Client: The target is MafI family immunity protein, and the binder is a nanobody, with residues numbered straight along each chain.
Target sequence: MYISEVKAELLRLLADSPIASPDVIELVREFVHVGEEGLAFDTLCSSIHEDDLPISRSFYERLVAIAPEVGMEESLDGLEELVREH
Starting nanobody: QVQLVESGGGLVQPGGSLRLSCAASGFTSDTYMMGWYRQAPGKQRELVARFISADKAYYADSVKGRFTISGDNAKNTVYLQMNSLKPEDTAVYYCNALELSGRYGTVIGSYWGQGTQVTVSS

Consultant: Everything here about structure or binding is computed; none of it has been measured.

Client: First mutant: M33I + K56S + L98V. In the starting design, M33 in CDR1 sits against the target's L27 and F31. K56 in CDR2 pairs its charge with E36 and hydrogen-bonds to the backbone of V34, and L98 in CDR3 covers D23 and L27. True or false: these edits would cost the binder some of its predicted binding.

Consultant: True, and the predicted loss is large. The starting design remains the incumbent. The mutant can't be placed on the target with any confidence, so there are no new contacts to read. One likely factor is K56S, which removes a positive charge facing the acidic E36, but three edits came together and the blame can't be divided.

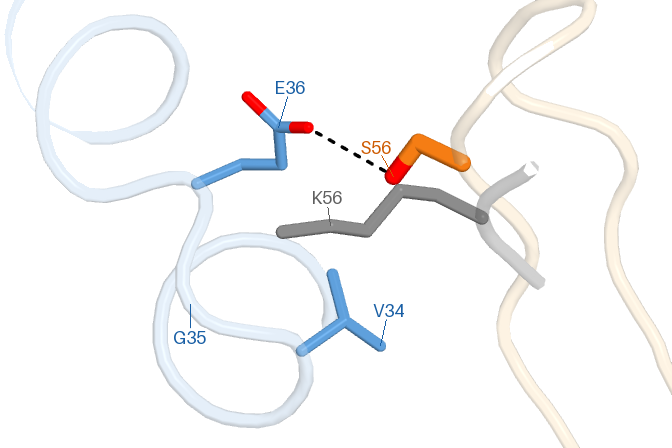
K56S in close-up, old side chain gray and new one orange, with the target's V34, G35 and E36 in blue. The close-ups each come from a single predicted structure, whose polar contacts are dashed; the text counts only contacts that most of the models share.

Client: Next, K56F + Y104F. K56 has the same charge pair with the target's E36. Y104, in CDR3, lies on L39 and D42, and its backbone hydrogen-bonds to S46. Is this likely to be harmful to binding?

Consultant: Yes, likely harmful by prediction, though less drastically than the first mutant. The incumbent stays. F56 still rests on E36 but can't form a salt bridge, and F104 keeps L39 while losing D42 and the backbone bond to S46. The missing charge at 56 probably matters; how much F104 adds is unknown.

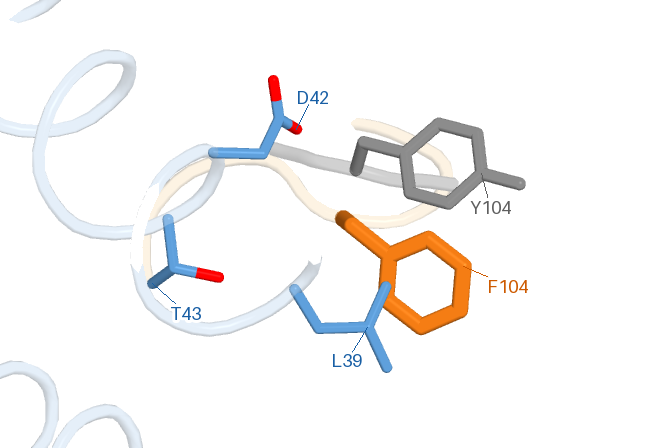
Y104F in close-up, with the target's L39, D42 and T43.

Client: Now A57S + Y104T + G105R. A57 in CDR2 only grazes the target's V34. Y104 has the contacts you just described, and G105 beside it lies lightly near D42, T43, S46 and E50. Does it help or hurt?

Consultant: It hurts, with a large predicted loss, so the incumbent is unchanged. The model finds no dependable placement for this mutant. Arginine could in principle attract D42 or E50, so charge isn't the obvious problem. More likely, a long side chain doesn't fit where glycine has none.

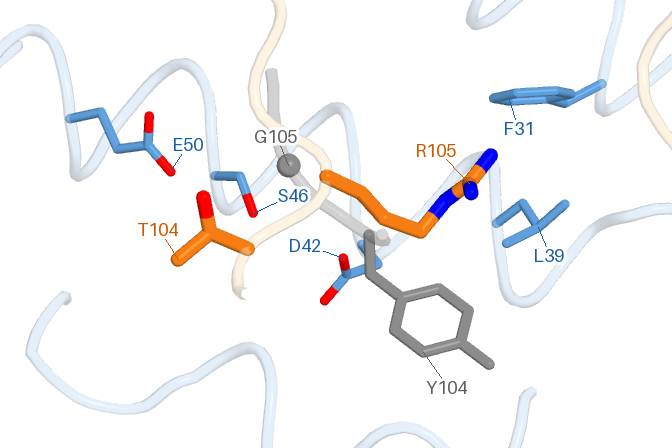
Y104T and G105R laid onto the earlier design's pose, near the target's F31, L39, D42, S46 and E50.

Client: Then I52V + K56Y + A57V, all in CDR2. I52 lies against the target's F31 and V34, K56 pairs with E36, and A57 skims V34. Is the I52V + K56Y + A57V variant going to bind the target worse?

Consultant: Yes, much worse by prediction, and the incumbent holds. Again the binding pose is too uncertain to give contacts. Tyrosine is polar at its tip but carries no positive charge, so losing the attraction to E36 is a reasonable suspect. The other two edits are not cleared.

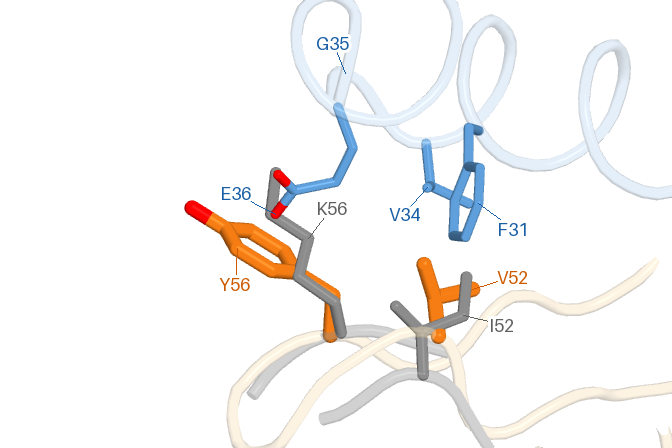
I52V and K56Y in close-up, with the target's F31, V34, G35 and E36.

Client: Two CDR3 edits: L98I + L100Y. L98 covers the target's D23 and L27, while L100 has only a faint contact with L27. True or false: this would cost the binder some predicted binding.

Consultant: True; a large loss is predicted, and the incumbent stays. No trustworthy pose comes out. Isoleucine is about as large and greasy as leucine, and L100 was hardly engaged, so the known contacts don't explain a drop this big.

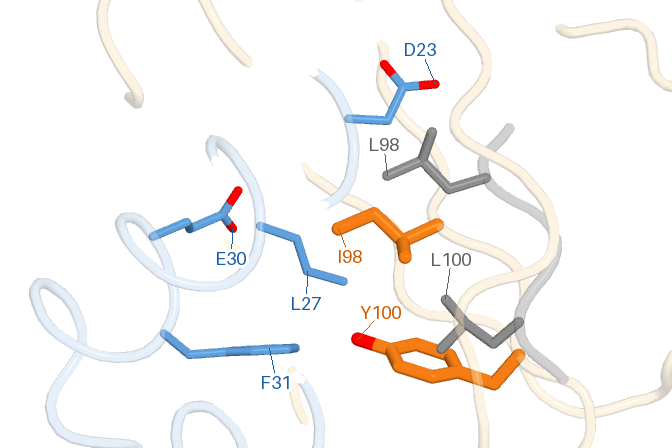
L98I and L100Y in close-up, with the target's D23, L27, E30 and F31.

Client: M33F + L98F + Y104L. These replace M33 on the target's L27 and F31, L98 on D23 and L27, and Y104 on L39 and D42. Likely harmful?

Consultant: No, likely beneficial: predicted binding improves, and this mutant becomes the incumbent. F33 now reaches F31 and L39, F98 covers E26 and L27, and L104 keeps D42 and the backbone bond to S46. Some contacts go, including R50's salt bridge with E26. The broad aromatic rings at 33 and 98 probably cover the greasy patch better, but no single edit can claim the gain.

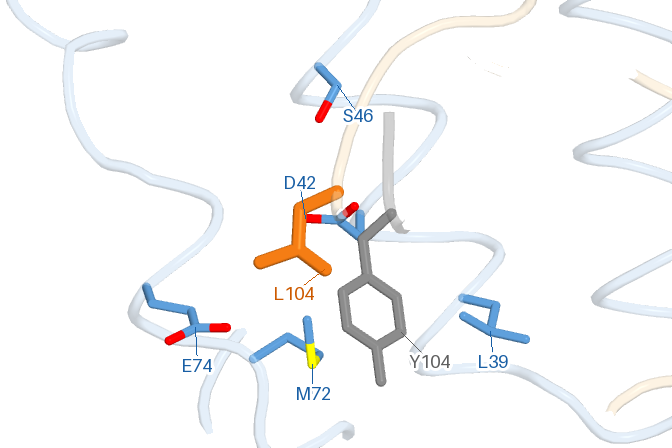
Y104L in close-up, with the target's L39, D42, S46, M72 and E74.

Client: On that new incumbent, I52M + S101A + L104I. I52 now rests on the target's E36, S101 in CDR3 hydrogen-bonds to E50, and L104 touches D42 and bonds through its backbone to S46. Help or hurt?

Consultant: It hurts; predicted binding is worse, and the incumbent stands. M52 moves to F31 and I104 to L39, while Y58 gains a hydrogen bond to E36. A101, however, has no steady partner. Alanine lacks the hydroxyl that serine can offer E50, which may be part of the cost.

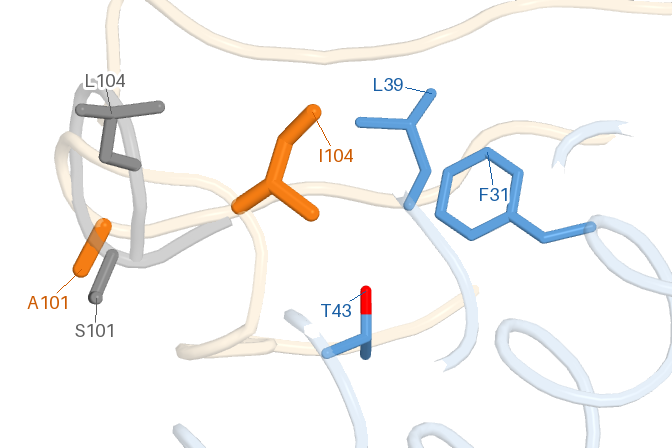
S101A and L104I, with the old binder laid onto the new pose, near the target's F31, L39 and T43.

Client: I52R + S101R. The same two residues: I52 on the target's E36, S101 bonded to E50. Is this variant going to bind the target worse?

Consultant: Yes, far worse by prediction. The incumbent is kept, and the mutant has no reliable pose. Both arginines would face acidic residues, so opposite charge alone evidently isn't enough. The bulk of two long side chains may be the trouble, though no contacts are available to confirm it.

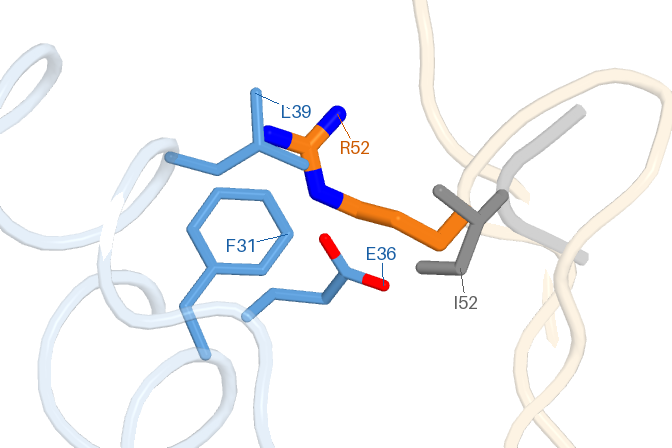
I52R laid onto the earlier design's pose, near the target's F31, E36 and L39.

Client: L100I + G105L. L100 still barely meets the target's L27, and G105 lies lightly by D42, T43, S46 and E50. True or false: predicted binding suffers.

Consultant: True, and severely. The incumbent remains. I100 is as loosely engaged as before, while L105 gains real contact with L39 and T43. Yet S101 loses E50, L104 loses D42, and T106 loses S47. The added bulk at 105 probably disturbs its neighbours, so a new greasy contact doesn't pay for itself.

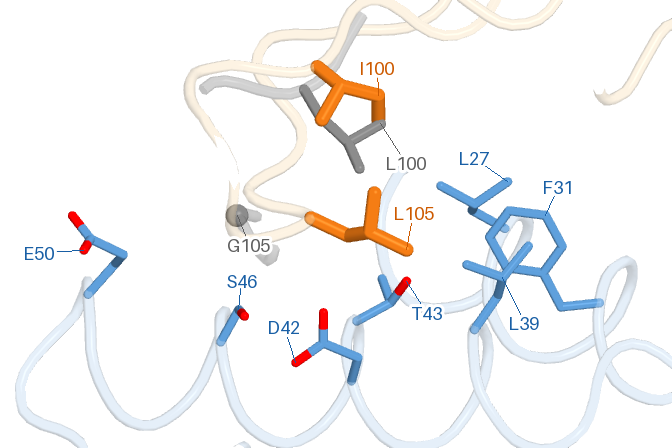
L100I and G105L in close-up, with the target's L27, F31, L39, D42, T43, S46 and E50.

Client: I52V + G105S + V107A. I52 rests on the target's E36, G105 is the lightly placed glycine, and V107 in CDR3 covers D23, V24 and L27. Is it likely to be harmful?

Consultant: Yes, likely very harmful by prediction; no change of incumbent. V52 turns to F31, and S105 gains contact with D42, including a backbone hydrogen bond. A107 only brushes V24, and S101 again loses E50. Alanine's smaller greasy surface is a plausible weakness, but the three edits can't be separated.

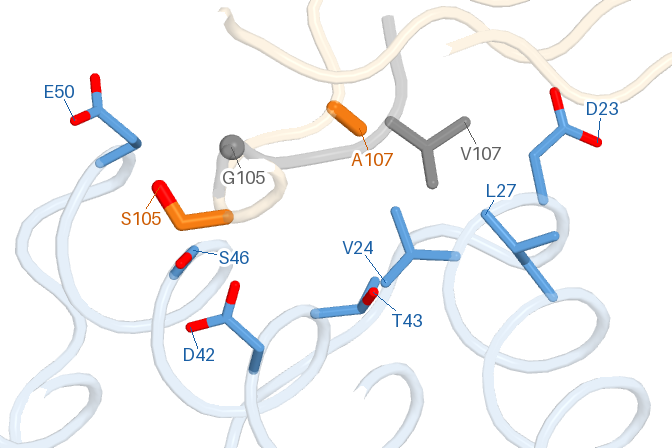
G105S and V107A in close-up, with the target's D23, V24, L27, D42, T43, S46 and E50.

Client: R50T + S101T + T106I. R50 in CDR2 has a salt bridge with the target's E30, S101 bonds to E50, and T106 in CDR3 touches S47 and E50. Help or hurt?

Consultant: It hurts, and the predicted loss is large. The incumbent stays. The binder shifts on the target: T50 keeps a hydrogen bond to E30, T101 has no steady contact, and I106 retains only E50. Trading arginine's charge for a neutral residue probably weakens the hold on E30.

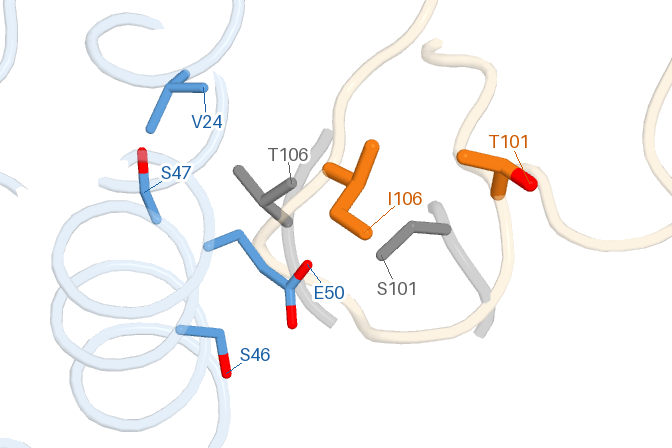
S101T and T106I in close-up, with the target's V24, S46, S47 and E50.

Client: F98L + S110Q. F98 covers the target's E26 and L27, and S110, late in CDR3, sits against D23. Will this variant bind worse?

Consultant: Yes, worse by prediction, so the incumbent is retained. L98 returns to D23 and L27 but gives up E26, and Q110 hardly meets D23. K56 also loses its salt bridge with E36, while the binder's own acidic D55 comes close to E36. That like-charge approach is a likely penalty.

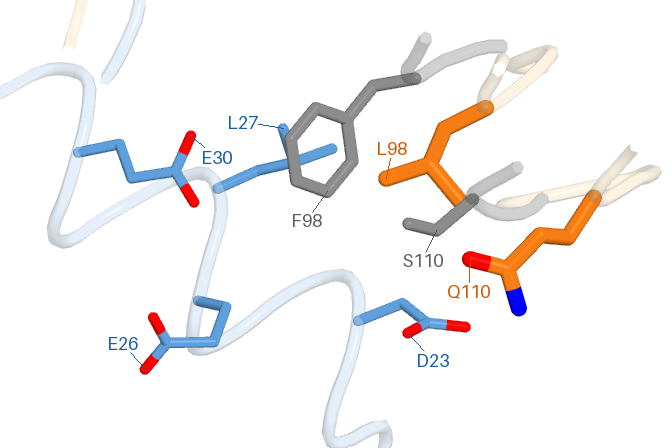
F98L and S110Q in close-up, with the target's D23, E26, L27 and E30.

Client: F33M + Y58I + L104Y. F33 lies on the target's F31 and L39, Y58 in CDR2 on V34, and L104 on D42. Two of these restore starting residues. True or false: this costs predicted binding.

Consultant: True; binding is predicted to be worse, and the incumbent stands. M33 goes back to L27 and F31, losing L39. I58 actually gains contact with F31 and E36, but Y104 keeps only its backbone bond to S46, and S101 loses E50. Losing the aromatic ring at 33 may contribute.

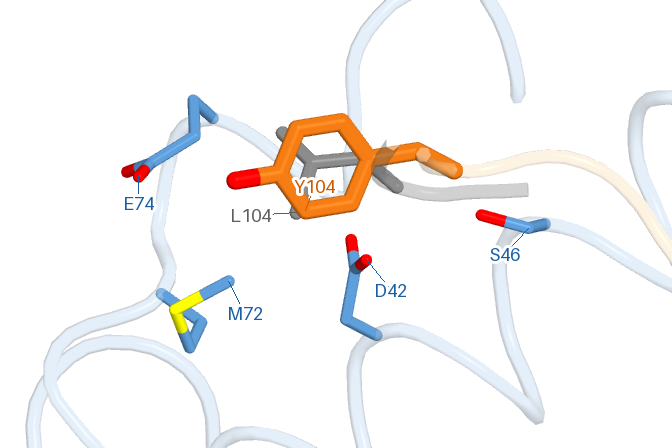
L104Y in close-up, with the target's D42, S46, M72 and E74.

Client: R50H + F98V + L104K. R50 is paired with the target's E30, F98 covers E26 and L27, and L104 touches D42. Likely harmful?

Consultant: Yes, likely harmful, with a large predicted loss. The incumbent is unchanged, and no pose can be trusted. Histidine is usually mostly uncharged at neutral pH, so a weaker attraction to E30 is one plausible cause. Lysine's positive charge near D42 doesn't rescue the mutant.

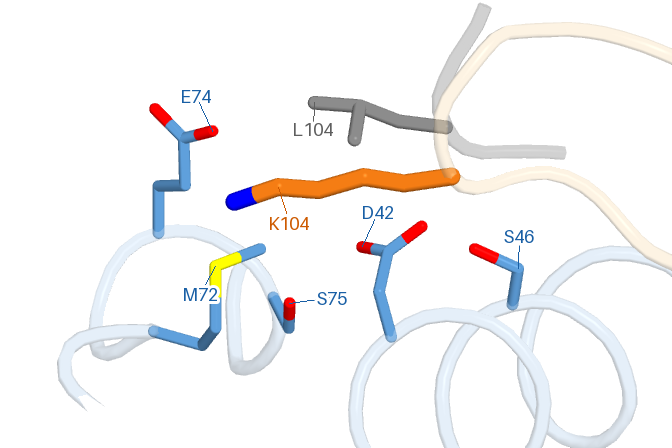
L104K laid onto the earlier design's pose, near the target's D42, S46, M72, E74 and S75.

Client: Y58H + L100M. Y58 rests on the target's V34, and L100 has only a slight contact with L27. Help or hurt?

Consultant: It helps: predicted binding improves, and this mutant is the new incumbent. H58 still covers V34 and now hydrogen-bonds to its backbone and to E36. M100 makes proper contact with L27. Histidine's polar ring probably suits this mixed spot, and methionine adds greasy contact, but the two edits aren't tested apart.

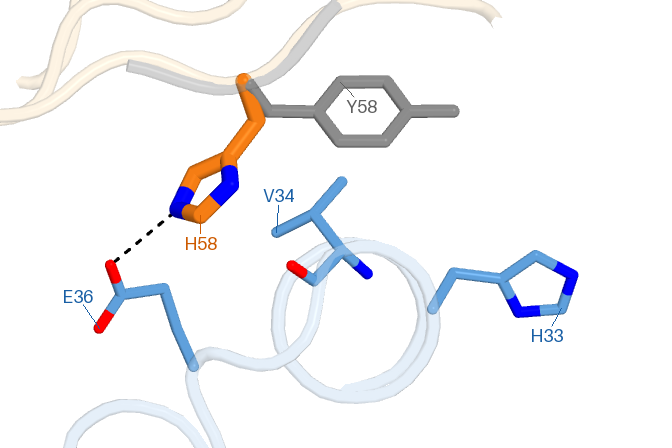
Y58H in close-up, with the target's H33, V34 and E36.

Client: On this incumbent, F33I + G109Y. F33 covers the target's F31 and L39, and G109 in CDR3 barely meets D23. Is this variant going to bind worse?

Consultant: Yes, far worse by prediction; the incumbent holds. I33 keeps F31 but not L39, and Y109 gains nothing firm at D23. Nearby, M100 loses L27, S101 loses E50, and L104 loses D42. Isoleucine is smaller than phenylalanine and has no ring, which probably explains the missing L39 contact.

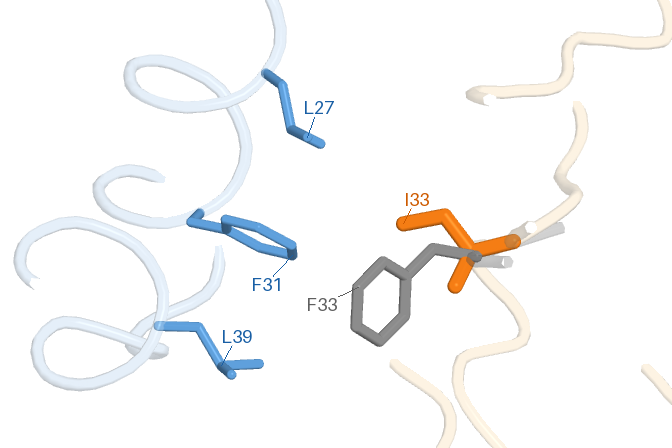
F33I in close-up, with the target's L27, F31 and L39.

Client: F98M + L104I. In the incumbent, F98 spans the target's D23, E26 and L27, and L104 covers D42 and M72. True or false: predicted binding drops.

Consultant: True, by a large margin, and the incumbent stays. M98 loses E26, I104 only grazes D42 and S46, and H58 loses both its hydrogen bonds. Isoleucine is as greasy as leucine, so its different shape may be what fails at 104.

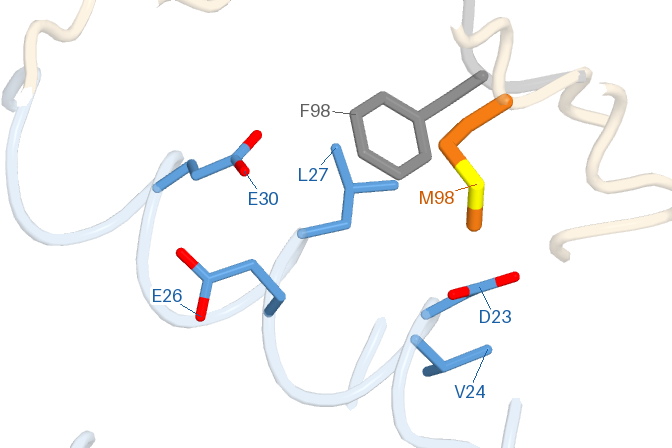
F98M in close-up, with the target's D23, V24, E26, L27 and E30.

Client: And F98L + L104Y, replacing the same two residues, with F98 on the target's D23, E26 and L27 and L104 on D42 and M72. Likely harmful?

Consultant: Yes, likely harmful: predicted binding is worse, and the incumbent is kept. Y104 still touches D42 and M72, so its own contacts don't show the problem. L98 loses E26, and H58 loses its hydrogen bonds to E36 and the V34 backbone. Leucine's smaller, ringless side chain at 98 is the likelier weakness.

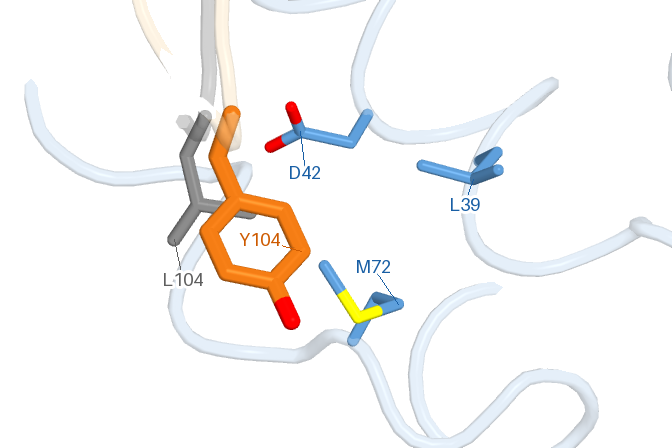
L104Y in close-up, with the target's L39, D42 and M72.

Client: Which design is best overall?

Consultant: The Y58H + L100M mutant, which also carries M33F, L98F and Y104L. Its predicted binding is far better than the starting design's, and its modelled interface is confident.
Final nanobody: QVQLVESGGGLVQPGGSLRLSCAASGFTSDTYFMGWYRQAPGKQRELVARFISADKAHYADSVKGRFTISGDNAKNTVYLQMNSLKPEDTAVYYCNAFEMSGRLGTVIGSYWGQGTQVTVSS

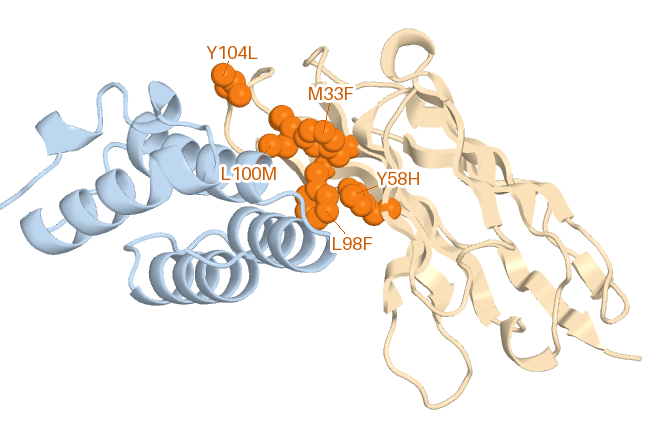
The whole final complex, target pale blue and binder pale orange, with the side chains that differ from the start as orange spheres.

Client: So what does this target want from a binder?

Consultant: The predictions favor a greasy centre ringed by polar and charged contacts. For the centre, they favor phenylalanine at 33, over the target's F31 and L39, and at 98, over D23, E26 and L27. Every smaller or ringless replacement tried there loses, though always alongside other edits. Methionine at 100 adds contact with L27, and V107 covers D23, V24 and L27.

Around that, the target's acidic residues call for matching partners: R50 for E30, K56 for E36, and histidine at 58 for E36 and the V34 backbone. S101 bonds to E50, and alanine, threonine and arginine all fare worse there, again in company. A positive charge is no cure-all: the mutants with arginine at 52, 101 or 105, or lysine at 104, all fail.

Leucine is the best choice seen at 104, over D42 and M72, and isoleucine doesn't replace it well. Keep glycine at 105, since arginine, leucine and serine all come with large predicted losses. I52 is also best left alone. Above all, don't judge an edit by its new contacts only; several mutants gain some and still lose predicted binding. Because every mutant combines edits, these are preferences for whole combinations, not proven effects of single residues.